# A Minibinder for a Kribbella DUF4259 Protein, Swap by Swap

The target is a DUF4259 domain-containing protein from Kribbella, or possibly one domain of it: MVLEQLPTERVPMWAAEWLVQGYDGDALAELAGLSGRDTREVRDLLPAALADAGVDVMSSEQAAFKMAYDHIATLHLEGRVRWEWAVNQVVGLVFAAGHADVAFEQPLGALWEVDDDLDGPWSRTKDELAEVVRQACVEQLRK

The starting design is a 76-residue minibinder: SNITIEELEKEGNGDTLLGELAYEVIKEVEEEAEEEGLSREEKIERTLDKVFEKTDGKLSPEFTMFVFIFTMLMVN

The two are predicted to dock like this:
Amino acid sequence: MVLEQLPTERVPMWAAEWLVQGYDGDALAELAGLSGRDTREVRDLLPAALADAGVDVMSSEQAAFKMAYDHIATLHLEGRVRWEWAVNQVVGLVFAAGHADVAFEQPLGALWEVDDDLDGPWSRTKDELAEVVRQACVEQLRK
Amino acid sequence: SNITIEELEKEGNGDTLLGELAYEVIKEVEEEAEEEGLSREEKIERTLDKVFEKTDGKLSPEFTMFVFIFTMLMVN
């Protein structure tokens, strides 16, 4: 899902630079030779080219989500954003990830469930939800 | 500003350093977007171009994917 927004016009240049750095492989070389204007060509080759380069995309995704969630938690605990805003941002990130496991591996991923809780007959109060969010933010930043 | 490849490759802190740089660039690009009317796609492209310039265009494949994914998550 996130990779669909990849700027395919730039990817062949990235692949060329990786070859200069000493990475190799047939898919990587082919990708470096594309113009980048045909999005399907780039996207079809990209997984194999990343494998040639030894890239663990899951690791990069995990690090990016951690950075994003740490930022949201920090803003909330510093009083710069409301708990409702933090929930909305996490919901947006979970949706962008296509509900992939990576969006839920961090403590702040639990805020998805806060959004689900708003309308049920067993709904917690706004004050109770705000405390759940605060605690999740604390947990996110715990070493 | 600029971060050298050697600094990124030193133990454990590469993702943090690169994420902080990308975040600073995103803030700069959002200000430019207000003045110029950039689309989200244009903001992402400009952010990536600036991060690559600040890292001398020499990011490893893994760091390249990290920067891309983080930028996609953080740009409105």

The site is mostly helical. One side offers the target's Trp14, Trp18 and Tyr23, with Arg10 and Gln21 nearby, and the other runs from Ser60 past Ala63, Ala64 and Met67 to His71. The binder lays its fourth helix across this surface, flanked by parts of its second and third helices and a loop.

All structures and outcomes here come from computation, not experiment. Each mutant is compared with the parent sequence, the best design up to that point.

## 1. Pro61 to Tyr and Met72 to Ala

With Pro61 to Tyr and Met72 to Ala installed, the binder is predicted to be far inferior. Both positions are in the fourth helix. Pro61 nestles among the target's Trp18, Tyr23, Ala53 and Val55, while Met72 rests against its Gln5. The mutant cannot be placed reliably, so there are no new contacts to read. Tyrosine may be too large for the proline's niche, but the swaps are not separated.

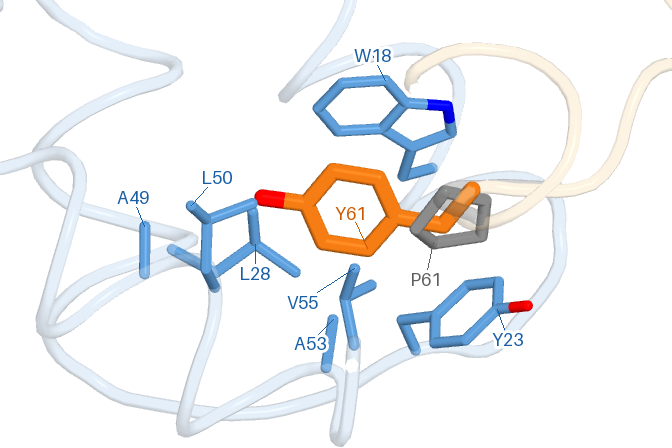
Pro61 to Tyr near target Trp18, Tyr23 and Val55, with the old side chain gray, the new one orange and the target's residues blue. Each close-up shows one of several predicted models, with close polar atoms joined by dashes; the discussion ignores those that don't recur across predictions.

## 2. Pro61 to His and Ile69 to Val

Carrying Pro61 to His and Ile69 to Val, the binder is expected to bind much less readily. Ile69, midway along the fourth helix, touches the target's Val2, Ser60, Glu61 and Ala64. Again no trustworthy complex emerges. Valine removes just one carbon, so suspicion falls on the polar ring replacing Pro61.

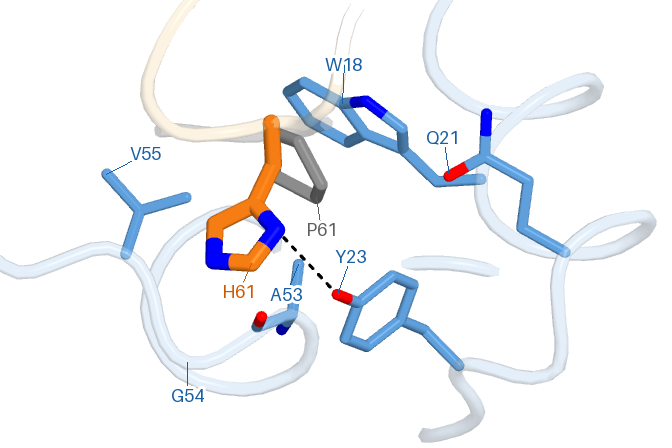
Pro61 to His near target Trp18, Tyr23 and Ala53.

## 3. Asp15 to Glu and Met72 to Lys

After Asp15 to Glu and Met72 to Lys, the predicted affinity is higher. In the second helix, Asp15 leans on the target's Ala63, whereas Glu15 only grazes Ala63 and Met67. Lys72 keeps methionine's contact with target Gln5. Glutamate favors helices more than aspartate, and lysine can touch a neighbor with its carbon chain while its charge stays in water. Still, the contacts do not explain the gain. This mutant becomes the parent sequence.

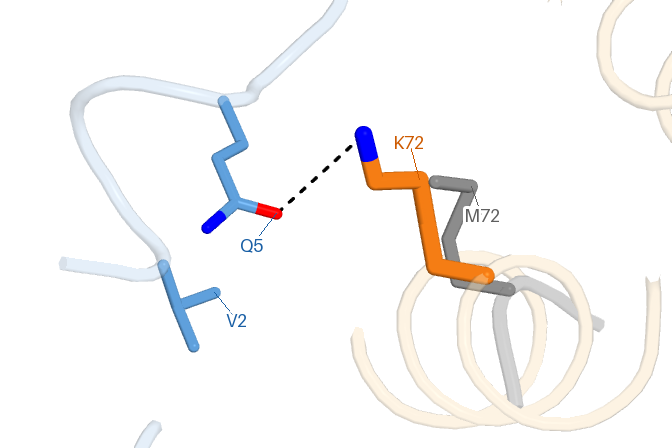
Met72 to Lys beside target Val2 and Gln5.

## 4. Asp49 to Asn and Phe68 to Asp

For Asp49 to Asn with Phe68 to Asp, the computed verdict is a severely impaired binder. Asp49, in the third helix, forms a salt bridge with the target's Arg10, and Phe68, in the fourth, covers its Gln5, Leu6, Pro7 and Trp14. The mutant docks differently, with Asn49 brushing target Met67 and Asp68 hydrogen-bonding to target Ser60. Losing a charge pair while putting an acid on a largely nonpolar patch plausibly undoes the original fit.

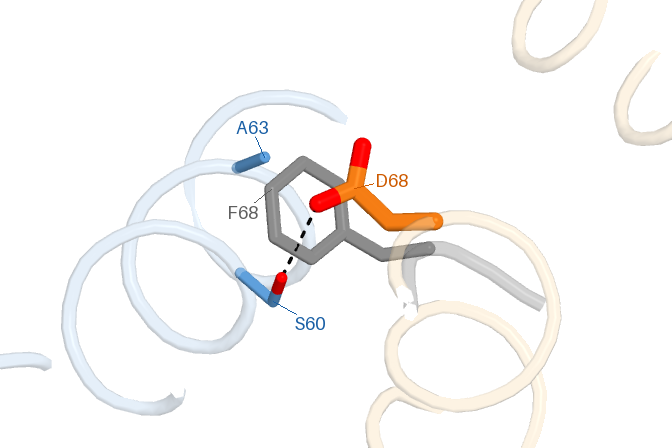
Phe68 to Asp near target Ser60 and Ala63, with the old binder laid onto the new pose.

## 5. Glu15 to Val and Glu45 to Asp

Glu15 to Val with Glu45 to Asp appears to have little effect on modelled binding. Val15 skims the target's Ala63 and Met67 as glutamate does. In the third helix, Asp45 preserves the salt bridge to target Arg10 and adds a backbone hydrogen bond with it. Either acid seems able to reach the arginine. The parent sequence stays.

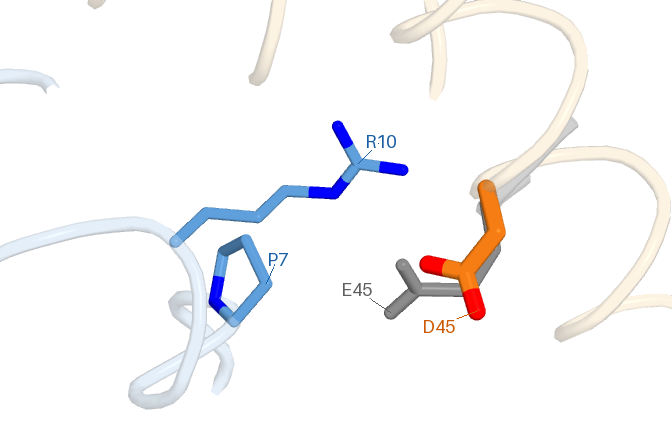
Glu45 to Asp beside target Pro7 and Arg10.

## 6. Met65 to Phe and Ile69 to Phe

The mutant with Met65 to Phe and Ile69 to Phe shows essentially unchanged predicted binding. In the fourth helix, Phe65 keeps methionine's contacts with the target's Leu6, Trp14, Leu50 and Val55, and adds Trp18 and Val57. Phe69 gives up target Ala64 but reaches Leu6 and Val57. There is evidently room for rings here, yet touching more residues brings no advantage, and neither swap is kept.

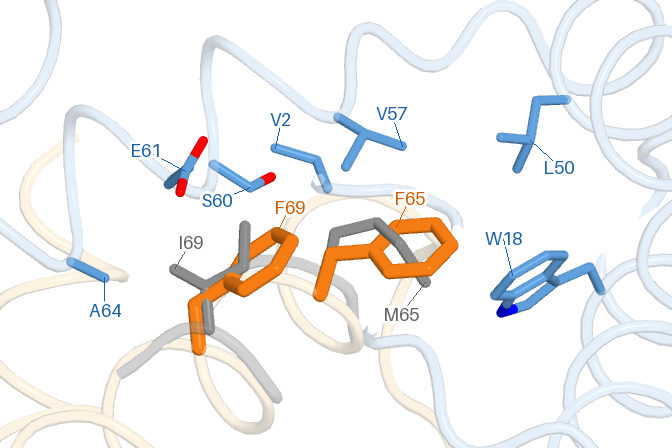
Met65 to Phe and Ile69 to Phe among target Val2, Trp18, Leu50 and Val57.

## 7. Thr16 to Ser and Phe66 to Trp

With Thr16 to Ser and Phe66 to Trp in place, the binder is predicted to be inferior. The second-helix Thr16 has a faint contact with the target's Met67, which serine loses. Phe66, in the fourth helix, lies over target Ala63, Ala64 and Met67, and tryptophan trades Ala64 for Ser60. The larger ring may sit less snugly on the alanines, though Ser16 could also contribute.

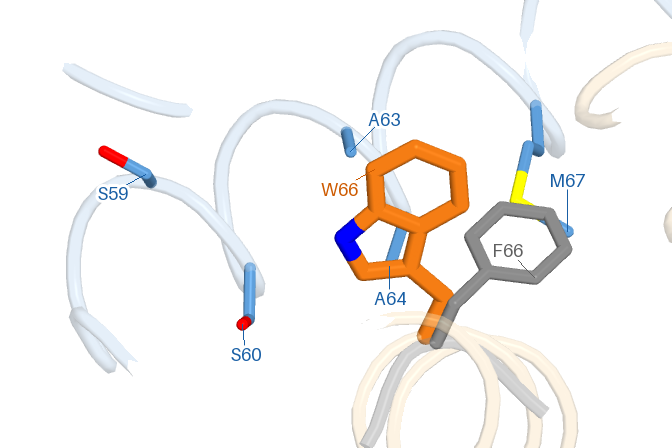
Phe66 to Trp over target Ser60, Ala63, Ala64 and Met67.

## 8. Glu62 to Tyr and Ile69 to Phe

Given Glu62 to Tyr and Ile69 to Phe, the binder is expected to bind about as before. Early in the fourth helix, Glu62 makes a backbone hydrogen bond with the target's Ser60. Tyr62 instead rests against Ser59 and Ser60. Phe69 again exchanges target Ala64 for Val57. One set of contacts seems to substitute for another, and the parent sequence is retained.

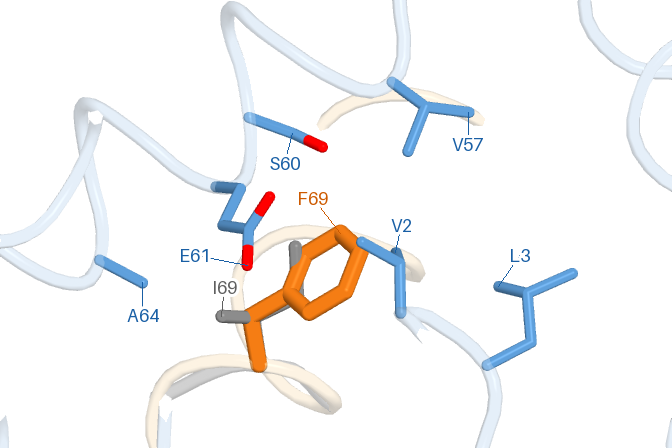
Ile69 to Phe near target Val2, Val57, Ser60 and Glu61.

## 9. Ser60 to His and Pro61 to Ala

After Ser60 to His and Pro61 to Ala, the predicted affinity is lower. The binder's position 60, in the loop before the fourth helix, only skirts the target's Trp18, Gln21 and Tyr23 with either side chain. Ala61 still meets Trp18 and Tyr23 and gains a backbone hydrogen bond with Tyr23, but loses Ala53 and Val55. Alanine probably underfills the niche, and it lacks the rigidity proline brings to the start of a helix.

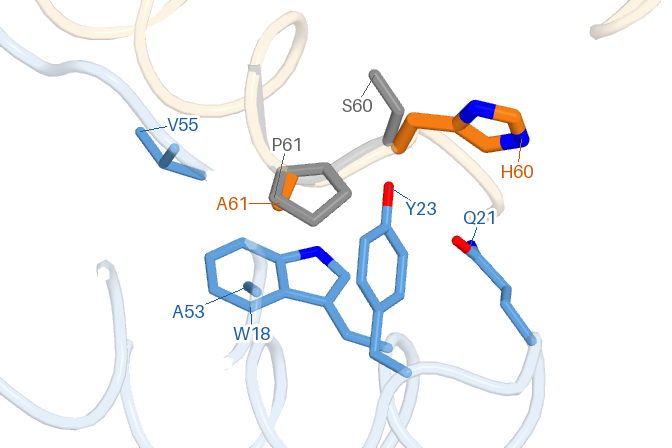
Pro61 to Ala and Ser60 to His near target Trp18, Gln21, Tyr23 and Val55.

## 10. Leu59 to Arg and Phe70 to Tyr

For Leu59 to Arg with Phe70 to Tyr, the modelled verdict is a greatly impaired binder. In the loop, Arg59 keeps the backbone hydrogen bond with the target's Gln21. In the fourth helix, Tyr70 still lies against target Met67 and Ala68.

The differences appear elsewhere. The binder's Lys58 loses its bond to Gln21, its Pro61 leaves Val55, and its Glu15 approaches the like-charged target Asp70. New contacts from binder Leu18 to Met67 and binder Glu20 to Arg80 do not compensate. The added charge or hydroxyl may nudge the binder out of position, but it is unclear which.

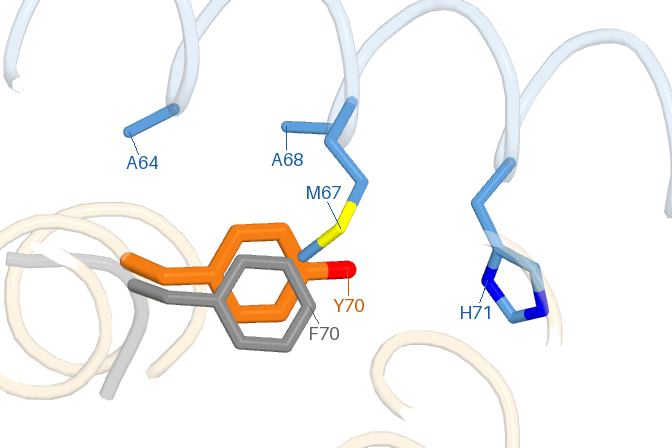
Phe70 to Tyr beside target Met67, Ala68 and His71.

## 11. Glu20 to Asp and Glu45 to Gln

Glu20 to Asp with Glu45 to Gln appears to leave computed binding about the same. In the second helix, Asp20 replaces a glancing contact with the target's Met67 by a hydrogen bond to His71. Gln45 forfeits the salt bridge to target Arg10 and settles against Pro7. Either gain and loss cancel, or this bridge matters little while the binder's Asp49 remains. Neither swap is carried forward.

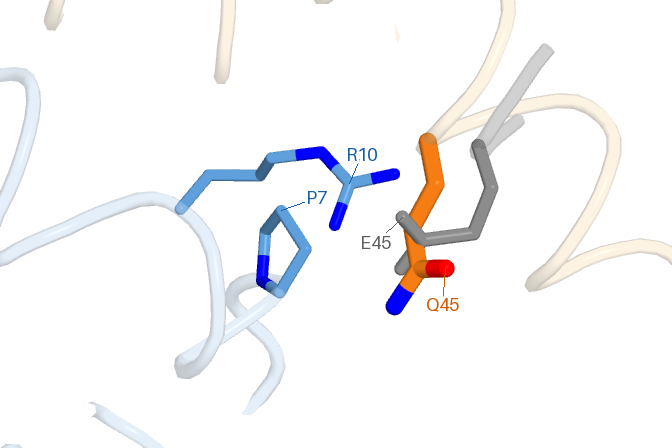
Glu45 to Gln beside target Pro7 and Arg10.

## 12. Asp49 to Glu and Glu62 to Arg

The mutant with Asp49 to Glu and Glu62 to Arg shows no real change in predicted binding. Glu49 maintains the salt bridge and lies along the target's Arg10. Arg62 retains the backbone hydrogen bond with target Ser60 despite the reversed charge, which suggests that charge matters little here. The parent sequence stands.

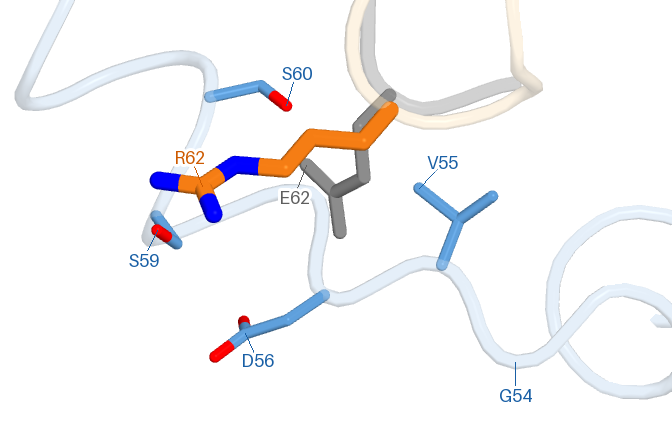
Glu62 to Arg near target Asp56, Ser59 and Ser60.

## 13. Lys72 to Ala and Leu73 to His

With Lys72 to Ala and Leu73 to His installed, the binder is predicted to be roughly equivalent, so the parent sequence remains. Ala72 makes only light contact with the target's Val2 and Gln5. Near the end of the fourth helix, His73 keeps leucine's contacts with target Phe65 and Leu93 but loses Ala64. This end seems forgiving, and the tolerance of Ala72 points to Tyr61 as the likelier problem in mutant 1.

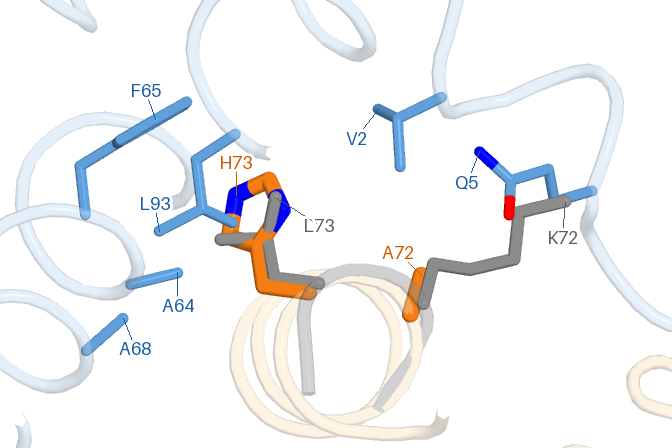
Leu73 to His and Lys72 to Ala near target Val2, Gln5, Phe65 and Leu93.

## 14. Pro61 to Glu and Ile69 to Asn

Bearing Pro61 to Glu and Ile69 to Asn, the binder is expected to bind far less readily. Both swaps replace nonpolar side chains with polar ones, and the model finds no dependable binding position. Burying glutamate beside the target's Trp18 and Val55 should be costly, but this mutant alone cannot clear Asn69.

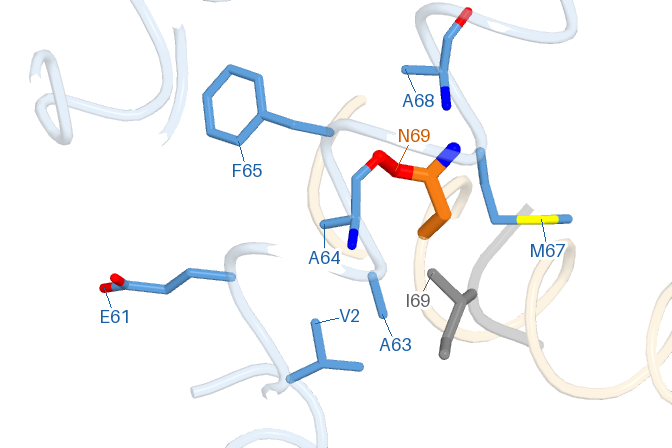
Ile69 to Asn near target Val2, Glu61 and Ala64.

## 15. Ile69 to Asn and Lys72 to Ala

After Ile69 to Asn and Lys72 to Ala, the predicted affinity is about the same. Asn69 exchanges isoleucine's packing for a hydrogen bond to the target's Ser60, which also gains backbone hydrogen bonds with the binder's Met65 and Phe66. Ala72 touches target Val2 instead of Gln5. Since asparagine is tolerated here, Glu61 probably accounts for the previous result. The parent sequence is unchanged.

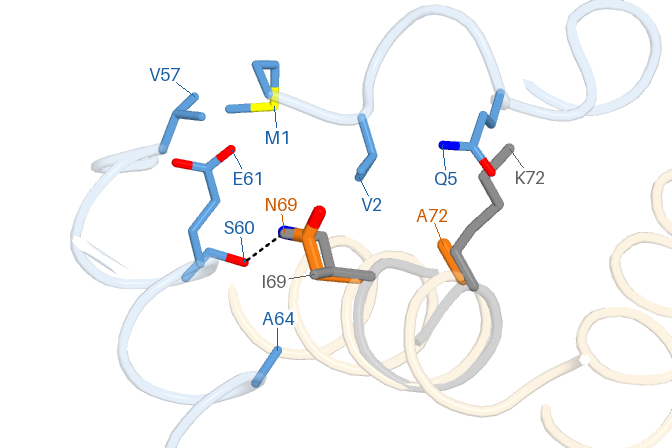
Ile69 to Asn and Lys72 to Ala near target Val2, Gln5 and Ser60.

## 16. Gly19 to Ala and Glu62 to His

For Gly19 to Ala with Glu62 to His, the computed verdict is an improved binder. In the second helix, Gly19 scarcely reaches the target's Met67, whereas alanine's methyl group sits against it and should also steady the helix. His62 both hydrogen-bonds to target Ser60 and rests on it, combining the kinds of contact that glutamate and tyrosine make separately. Either swap may supply the gain, and both are kept.

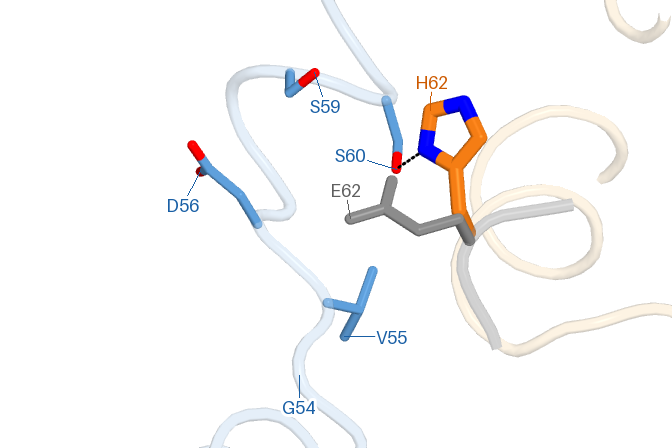
Glu62 to His near target Asp56, Ser59 and Ser60.

## The resulting design

Mutant 16 is the best design overall, with a confidently modelled interface and better predicted binding than the start. It carries Asp15 to Glu, Gly19 to Ala, Glu62 to His and Met72 to Lys: SNITIEELEKEGNGETLLAELAYEVIKEVEEEAEEEGLSREEKIERTLDKVFEKTDGKLSPHFTMFVFIFTKLMVN

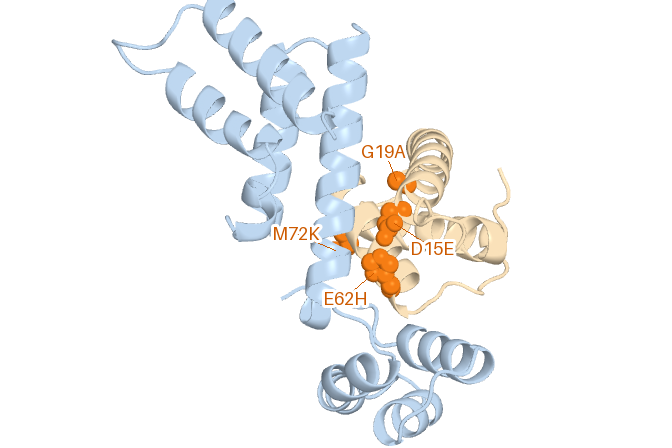
The whole final complex, with the target pale blue, the binder pale orange and the side chains that differ from the start as orange spheres.

## What this target wants

The predictions favor a largely nonpolar face on the binder's fourth helix. Proline at 61 suits the niche formed by the target's Trp18, Tyr23, Ala53 and Val55. Every mutant replacing it fares worse, especially with bulky or charged residues, although each carries a second swap. Phenylalanine is favored at 66 and 70, around target Met67, and at 68, against target Pro7 and Trp14. Position 65 accepts methionine or phenylalanine.

Around this core, the models favor an acid at binder position 49 for the target's Arg10, and a loop at 58 and 59 that hydrogen-bonds to target Gln21. The favorable pairs are Glu15 with Lys72, and Ala19 with His62, which fit closely against target Met67 and Ser60. Binder positions 15, 45, 62, 69, 72 and 73 all tolerate some variety.

Beyond replacing Pro61, the predictions argue against Asp68 with Asn49, Trp66 with Ser16, and Tyr70 with Arg59. Extra contacts alone do not promise tighter predicted binding, so the safer course is to preserve the core and refine its edges.